# Fitting a helical minibinder to an Xre family protein

How can a small protein bury nonpolar surface at a site crowded with positive charge? Our target, a putative Xre family DNA-binding protein from Actinomycetes, mixes arginine and lysine with aliphatic and aromatic side chains across its helices and loops. All structures and binding outcomes here are computer predictions, not measurements.

Target sequence: MTAHVETADETTRSRLTYRAIAGYAEKIAERNGVVAENGHVDVRALLQQLGGEIQIDNGQESLTIRDVHDFTVHIPRHTSKLRDRFTIAHELGHYFLHFRAPDDRRRGPVIKRANRTGSNVAETQANVFASNLLMPAEQFRAAFEDADGDMREVAKIFEVSVPAAKVRASYLGLLE

Starting binder, 64 residues in two helices: LEEIIKEKKEVLKYLRAIYLELLEEAAKEGNIERMRRIIADFKEDVEIFEEVYLEMLEEEIRKQ

Backbone model:
Amino acid sequence: MTAHVETADETTRSRLTYRAIAGYAEKIAERNGVVAENGHVDVRALLQQLGGEIQIDNGQESLTIRDVHDFTVHIPRHTSKLRDRFTIAHELGHYFLHFRAPDDRRRGPVIKRANRTGSNVAETQANVFASNLLMPAEQFRAAFEDADGDMREVAKIFEVSVPAAKVRASYLGLLE
Amino acid sequence: LEEIIKEKKEVLKYLRAIYLELLEEAAKEGNIERMRRIIADFKEDVEIFEEVYLEMLEEEIRKQ
């Protein structure tokens, strides 16, 4: 049995609050010029601008970092376009929150493939990052209002799954 | 408000430490292009976190 990664989870989390993570994700997208007027983010263009690349292989979703502008997002072969889009955003969350800054990791680990099953703080932080990157709050609220709460229409605008859009709407207090 | 200011201070402290170490590594390698990129990234990251925390402070001030 390999060592459990509980210690890694505790040592890899970002010091940012979820509120700061949300703002960070939105600013990164805006400053890199990848946000359309309706709020859709070209996450592949962002990845490429950062020096990242995508590799489709037989492993699980993962991130390999060789240098700050030299990294690879690994995507399994049999996934949907929407899942791949979220995976890229999620792994960018690990890149920014748990490697680049503001983590106190001086060299950034080479993050090999595989996330552990189950949730932990670092994975939750990466999910918060991904959600805010893909669905910026202001444009999401506007789309929700314009669609009269039709989550299928909202999900299309941001190119995310309906469940992901529903989680976002709930987080923003738009449901109920 | 004080918690947002405290968080900002900690974030900038760690950001400086990370980029200093990256610069030291690039200097050992003699890699001037990498050093230029590290400096540009540091400037960009500082601007982003300044904006993030400024907006958070402005929102809190607006509430009370």
């Amino acid at each position: 049995m390999t060592a459990h990664v509980e210690t890694a989870d505790e040592t890899t989390r970002s010091r940012l609050t979820y509120r700061a993570i949300a703002g960070y994700a939105e600013k990164i997208a805006e400053r890199n010029g990848v946000v359309a007027e309706n709020g859709h983010v070209d996450v592949r263009a962002l990845l490429q601008q950062l020096g990242g690349e995508i590799q489709i292989d037989n492993g699980q979703e993962s991130l390999t970092i060789r240098d700050v502008h030299d990294f690879t997002v690994h995507i399994p072969r049999h996934t949907s376009k929407l899942r791949d889009r979220f995976t890229i955003a999620h792994e960018l969350g690990h890149y920014f929150l748990h490697f680049r800054a503001p983590d106190d990791r001086r060299r950034g680990p080479v993050i090999k493939r595989a996330n552990r099953t189950g949730s932990n703080v670092a994975e939750t932080q990466a999910n918060v990052f991904a959600s805010n990157l893909l669905m910026p709050a202001e444009q999401f609220r506007a789309a929700f209002e314009d669609a009269d709460g039709d989550m299928r229409e909202v999900a299309k605008i941001f190119e995310v799954s309906v469940p992901a859009a529903k989680v976002r709407a709930s987080y923003l207090g738009l449901l109920e | 408000l004080e918690e947002i200011i405290k968080e900002k201070k900690e974030v900038l402290k760690y950001l400086r430490a990370i980029y200093l170490e990256l610069l030291e590594e690039a200097a050992k390698e003699g890699n001037i292009e990498r050093m230029r990129r590290i400096i540009a990234d540091f400037k960009e990251d500082v601007e982003i976190f300044e904006e993030v925390y400024l907006e958070m402070l402005e929102e809190e001030i607006r509430k009370q």

Each variant makes its changes in the binder, building on the best design so far.

## 1. Y14I/E51V

On helix 1, Y14 rests against target R15, P102 and D104; on helix 2, E51 forms salt bridges with target K27 and R31. Together, the changes are predicted to impair binding. I14 keeps similar contacts, while V51 only packs against K27. Lost charge pairing may be the cost.

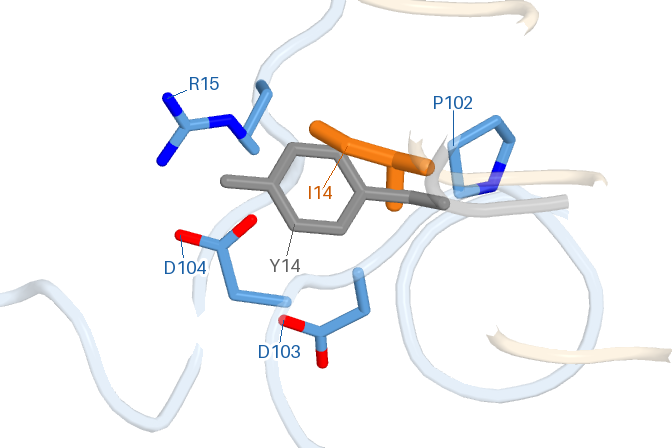
Y14I is shown with the old side chain in gray, the new in orange, and target R15, P102, D103 and D104 in blue. Throughout, dashed lines are the polar contacts of just the one model drawn; some don't hold up in repeat predictions, and the text doesn't count them.

## 2. E7Q/E59H

E7, early in helix 1, hydrogen-bonds to target T17; E59, late in helix 2, pairs with target R19. The predicted effect is neutral, and the starting design stays. Both replacements only graze their partners, suggesting that neither original interaction is essential.

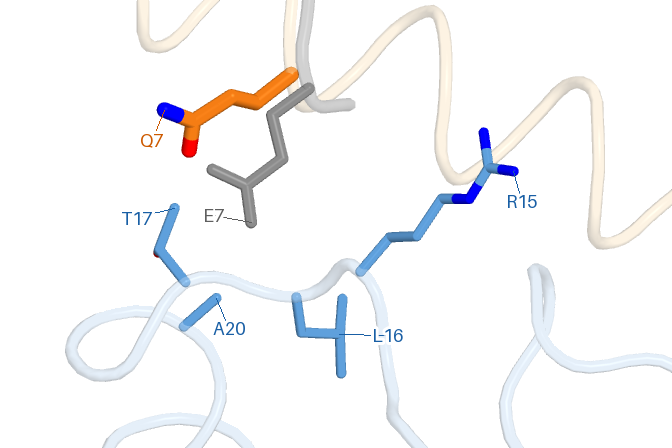
E7Q is shown beside target R15, L16, T17 and A20.

## 3. R37Y

R37, on helix 2, just reaches target H69. This variant is predicted to bind less avidly than the starting design. Y37 settles against H69, but binder F49 loses target P102, which may outweigh the added packing.

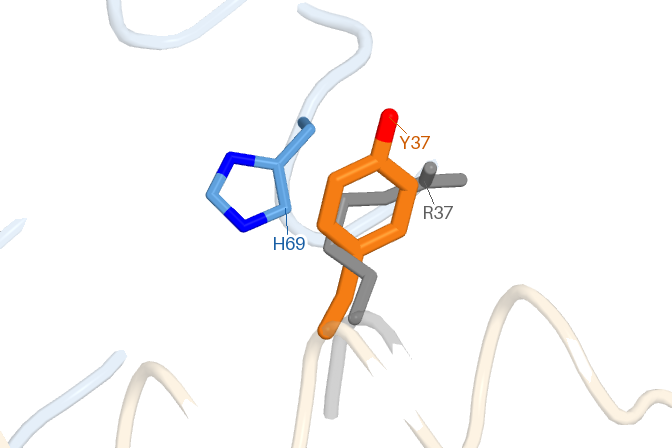
R37Y appears with target H69.

## 4. Y14G/F42Y

Y14 lies against target R15, P102 and D104, while F42, on helix 2, has no lasting target contact. The variant is modelled as the stronger binder and becomes the best design so far. Neither new residue holds the target, but binder I18 and E21 now engage target V110. Removing the ring at 14 may let helix 1 reseat, although F42Y could also contribute.

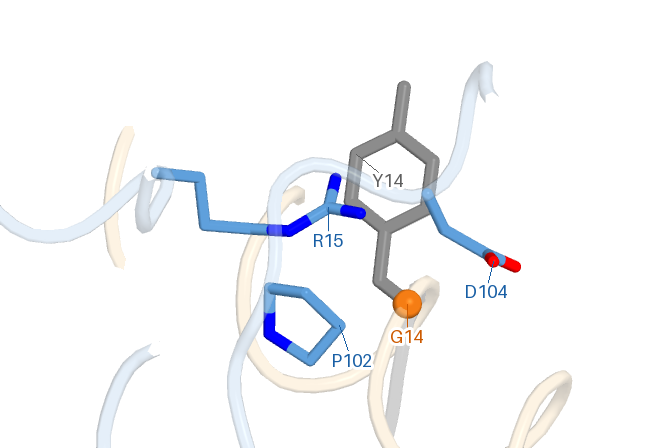
Y14G is drawn with target R15, P102 and D104.

## 5. R37N

R37 now brushes target D67. With asparagine here, predicted binding is greatly diminished. N37 contacts target H69, and binder L22 loses target I111. These modest shifts do not explain so large a drop.

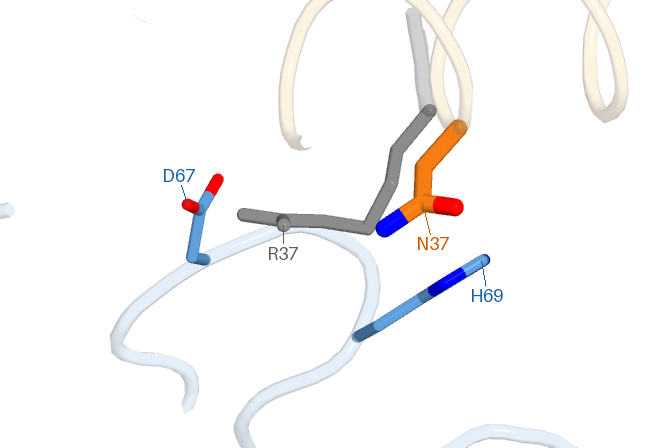
R37N is shown near target D67 and H69.

## 6. E25V/R34Y

E25, on helix 1, grazes target P109 and V110; R34, on helix 2, forms a salt bridge with target D67. All told, the variant is expected to bind far more weakly. V25 makes no lasting contact, and Y34 hydrogen-bonds to D67 without balancing its charge. That may matter, but the changes are not tested separately.

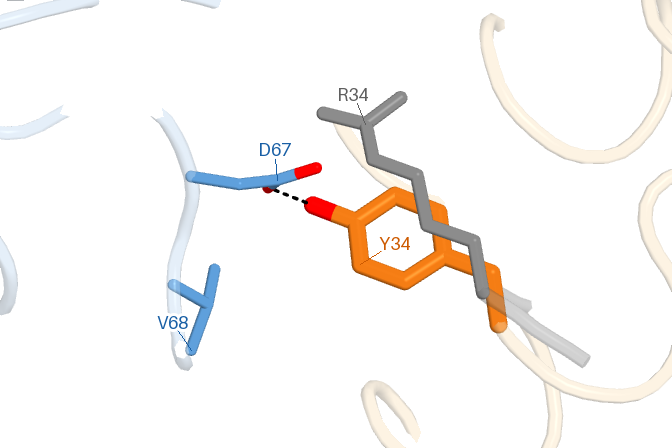
R34Y appears beside target D67 and V68.

## 7. R37N/D41A

R37 brushes target D67, while D41, a turn along helix 2, hydrogen-bonds to target H69 and lies against target R100. Introduced together, these changes improve predicted binding, and both are carried forward. The new residues touch the target only lightly, and binder F49 gains target A101. Since R37N alone does badly, D41A makes the difference in this pairing, perhaps by sparing a carboxylate the cost of shedding water.

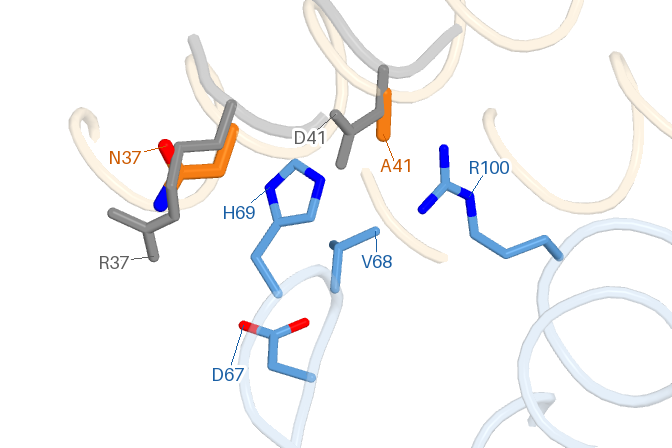
D41A and R37N are drawn with target D67, V68, H69 and R100.

## 8. G14N/E44Q

G14 skims target D104, and E44, on helix 2, pairs with target R100. The computed effect is neutral, so neither change is kept. Both amides make only glancing contacts. A new hydrogen bond from binder D45 to target Y24 may offset the lost salt bridge.

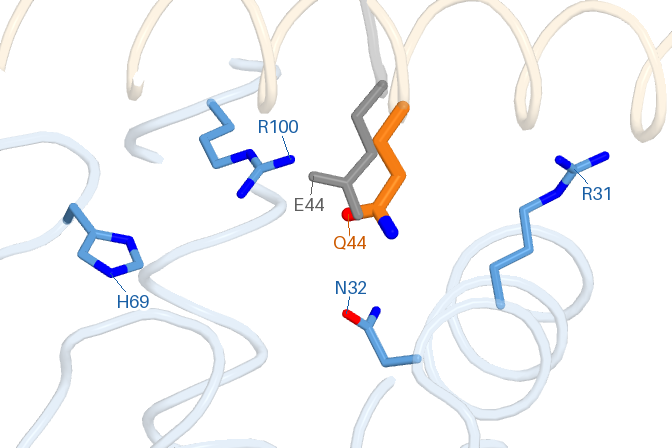
E44Q is shown among target R31, N32, H69 and R100.

## 9. E21L/A41S

E21, on helix 1, contacts target V110 and pairs with target R113; A41 lightly touches target V68, H69 and R100. The variant is predicted to bind less avidly than the best design so far. S41 hydrogen-bonds to H69, but L21 only grazes target G108, and binder I18 and L22 lose some packing. A looser helix 1 is one plausible cause.

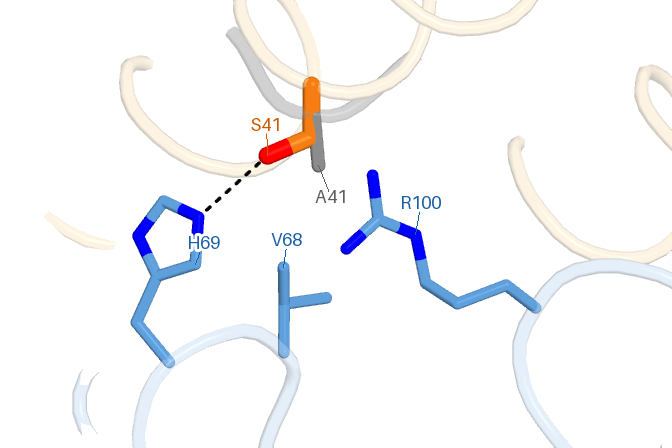
A41S appears with target V68, H69 and R100.

## 10. E44Q

Here E44, the salt-bridge partner of target R100, changes alone. The modelled binder is neither stronger nor weaker, and E44 stays. Q44 merely skims target R31, N32 and R100, so this salt bridge seems dispensable. By comparison, G14N probably does little in variant 8.

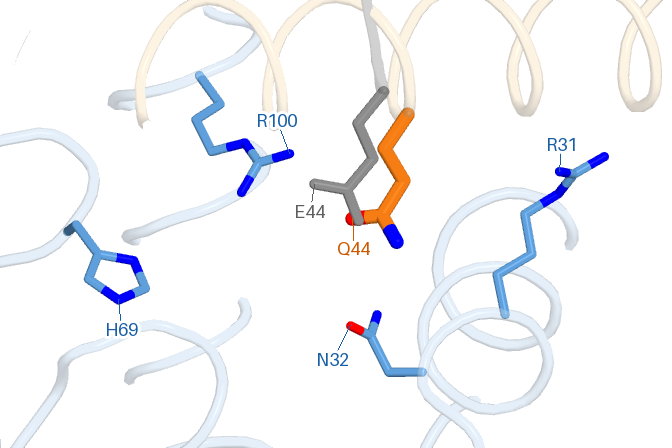
E44Q is drawn beside target R31, N32, H69 and R100.

## 11. E7H/I48W

E7 hydrogen-bonds to target T17, and I48, on helix 2, nestles against target Y24, K27 and R31. In this variant, predicted binding is diminished. H7 loses the hydrogen bonding, while W48 contacts target K27, I28 and R31 but leaves Y24. Because variant 2 tolerates losing E7, the bulky tryptophan is the likelier cause.

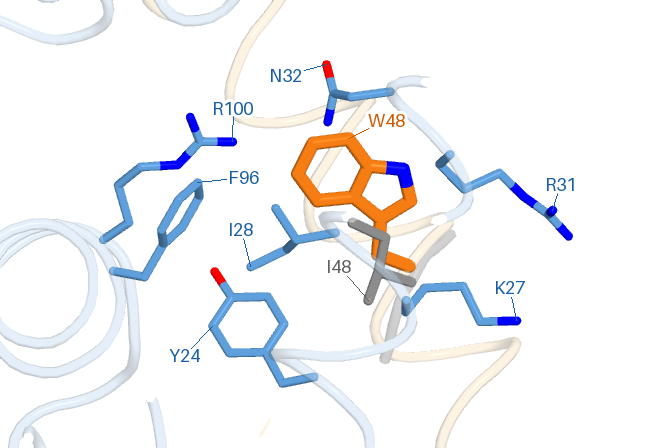
I48W is shown with target residues including Y24, K27, I28 and R31.

## 12. Y53A

Y53, on helix 2, rests on target A20. Overall, the variant is computed to bind far more weakly. A53 has no lasting target contact. A small target residue probably needs a large partner to fill the space between the helices.

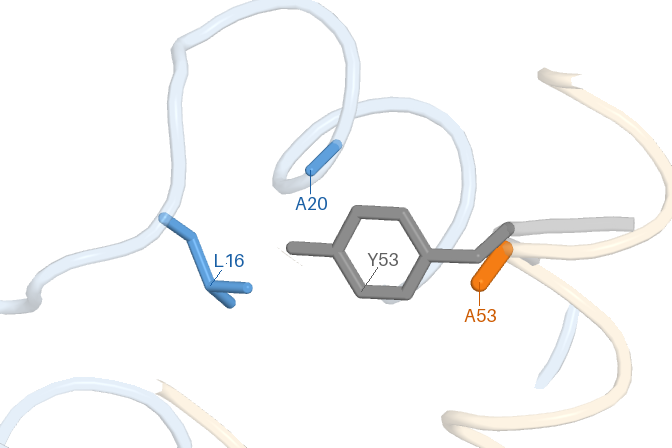
Y53A appears near target L16 and A20.

## 13. L22K/E44Q

L22, on helix 1, sits against target F99, V110 and I111, and E44 pairs with target R100. The changes have essentially no effect on predicted binding and are not kept. K22 retains F99, perhaps through its methylene groups, and Q44 hydrogen-bonds to R100.

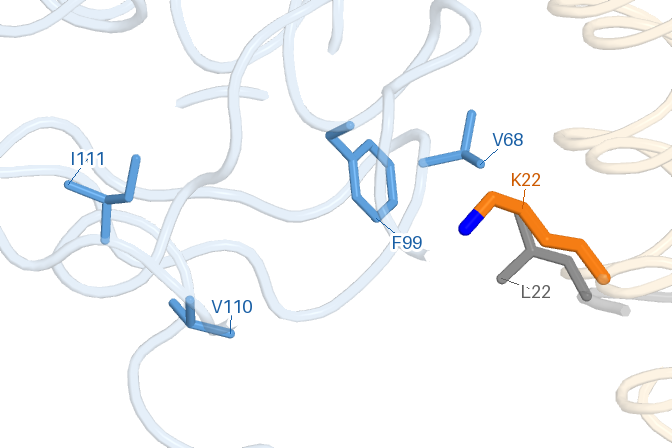
L22K is drawn with target V68, F99, V110 and I111.

## 14. L22R/I38V

L22 covers the same nonpolar patch, while I38, on helix 2, grazes target V68. The predicted effect is neutral, leaving the best design so far unchanged. V38 loses contact, but R22 lies against target F99 and hydrogen-bonds to its backbone, possibly compensating for reduced packing.

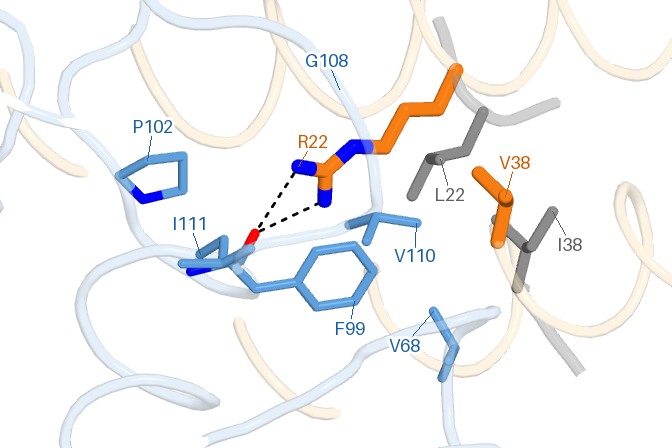
L22R and I38V are shown with target residues including V68, F99, V110 and I111.

## 15. I18L/M56Q

I18, on helix 1, contacts target P102, D104 and V110; M56, on helix 2, contacts target R19 and A20. The variant is expected to bind about as well as the best design so far, which stays. L18 shifts to target R100 and V110, and Q56 keeps R19. Both positions appear to accept some repacking.

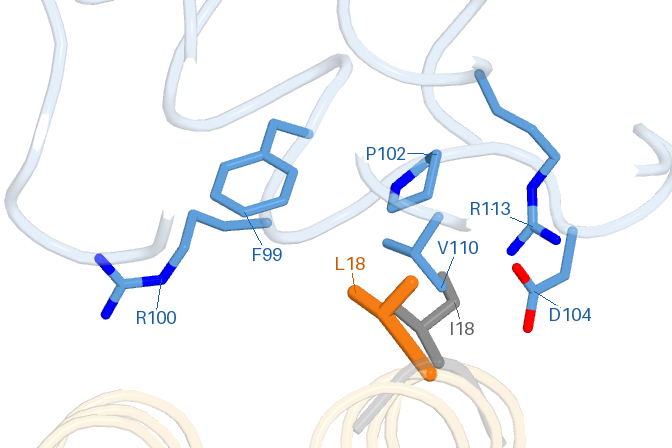
I18L appears with target residues including R100, P102, D104 and V110.

## 16. Y19A

Binder Y19, on helix 1, hydrogen-bonds to target R100. The variant is predicted to be the stronger binder and is carried forward. A19 has no lasting target contact, but binder L15 reaches target A101, and binder E21 and D45 hydrogen-bond to the target's V110 backbone and Y24, respectively. Removing the ring may let these other residues fit better.

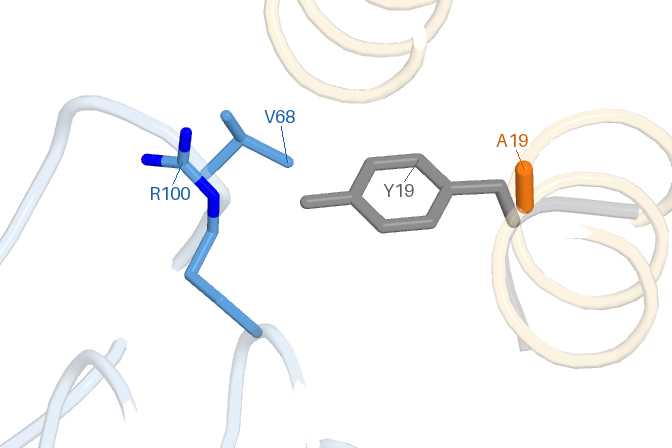
Y19A is drawn near target V68 and R100.

## 17. L15K/R34Q

Binder L15 rests on target A101, and R34 pairs with target D67. With both replaced, computed binding is diminished. K15 hydrogen-bonds to the backbone of target R100 but brings like charges together. Q34 hydrogen-bonds to target D67 and the V68 backbone, without a salt bridge. Either electrostatic penalty could be responsible.

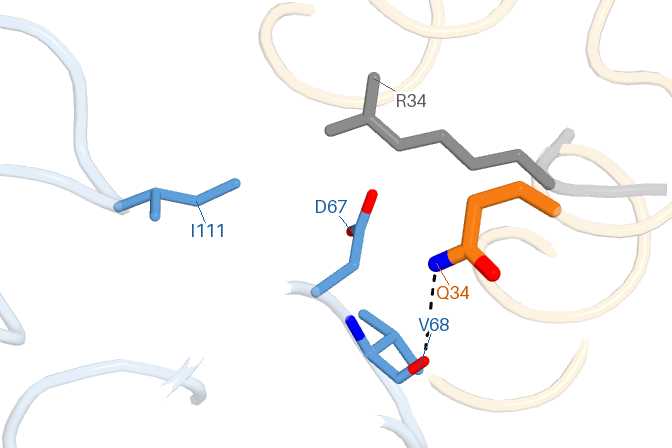
R34Q is shown beside target D67, V68 and I111.

## 18. I18V/F49Y

I18 touches target P102, D104 and V110; F49, on helix 2, lies against target L16, Y24 and A101. All told, the variant is predicted to bind no differently and is not kept. V18 retains P102 and V110, and Y49 retains L16 and Y24, so these conservative changes probably preserve enough packing.

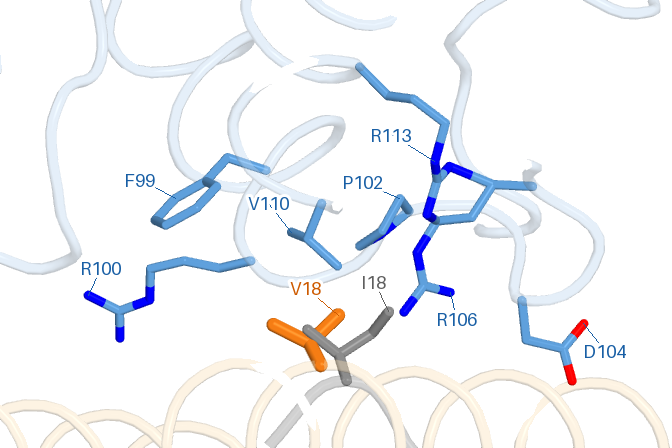
I18V appears with target residues including P102, D104 and V110.

## What this target wants from a binder

The best design overall is variant 16, carrying Y14G/Y19A/R37N/D41A/F42Y. It is predicted to bind far better than the start, with a confidently modelled interface.

Final sequence: LEEIIKEKKEVLKGLRAIALELLEEAAKEGNIERMRNIIAAYKEDVEIFEEVYLEMLEEEIRKQ

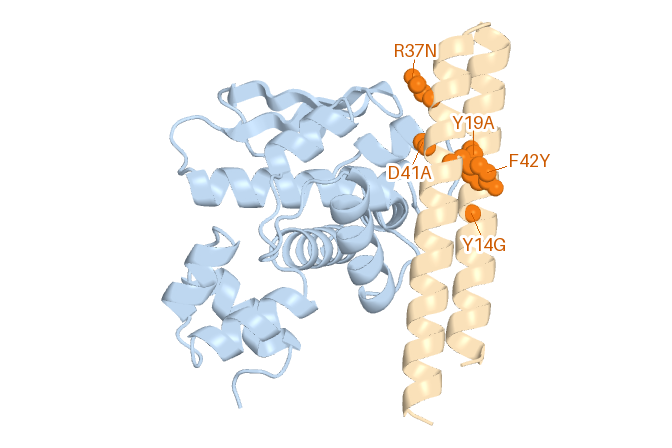
The final complex shows the target in pale blue and the binder in pale orange, with side chains that differ from the start as orange spheres.

The predictions favor a nonpolar core on binder helix 2: isoleucine rather than tryptophan at 48, an aromatic ring at 49 and, most clearly, a large side chain at 53 over target A20. On helix 1, L15, I18 and L22 cover the target surface between F99 and I111, with some latitude at 18 and 22.

Around this core, they favor complementary charge: binder R34 against target D67, and binder E51 against target K27 and R31, though both inferences rest on paired changes. The binder's acids at 7, 44 and 59 seem replaceable, while lysine at 15 looks risky beside target R100.

Near R100, the predictions favor alanine at binder 19 and, alongside N37, at 41. They caution against trading packing or charge balance merely to add a hydrogen bond.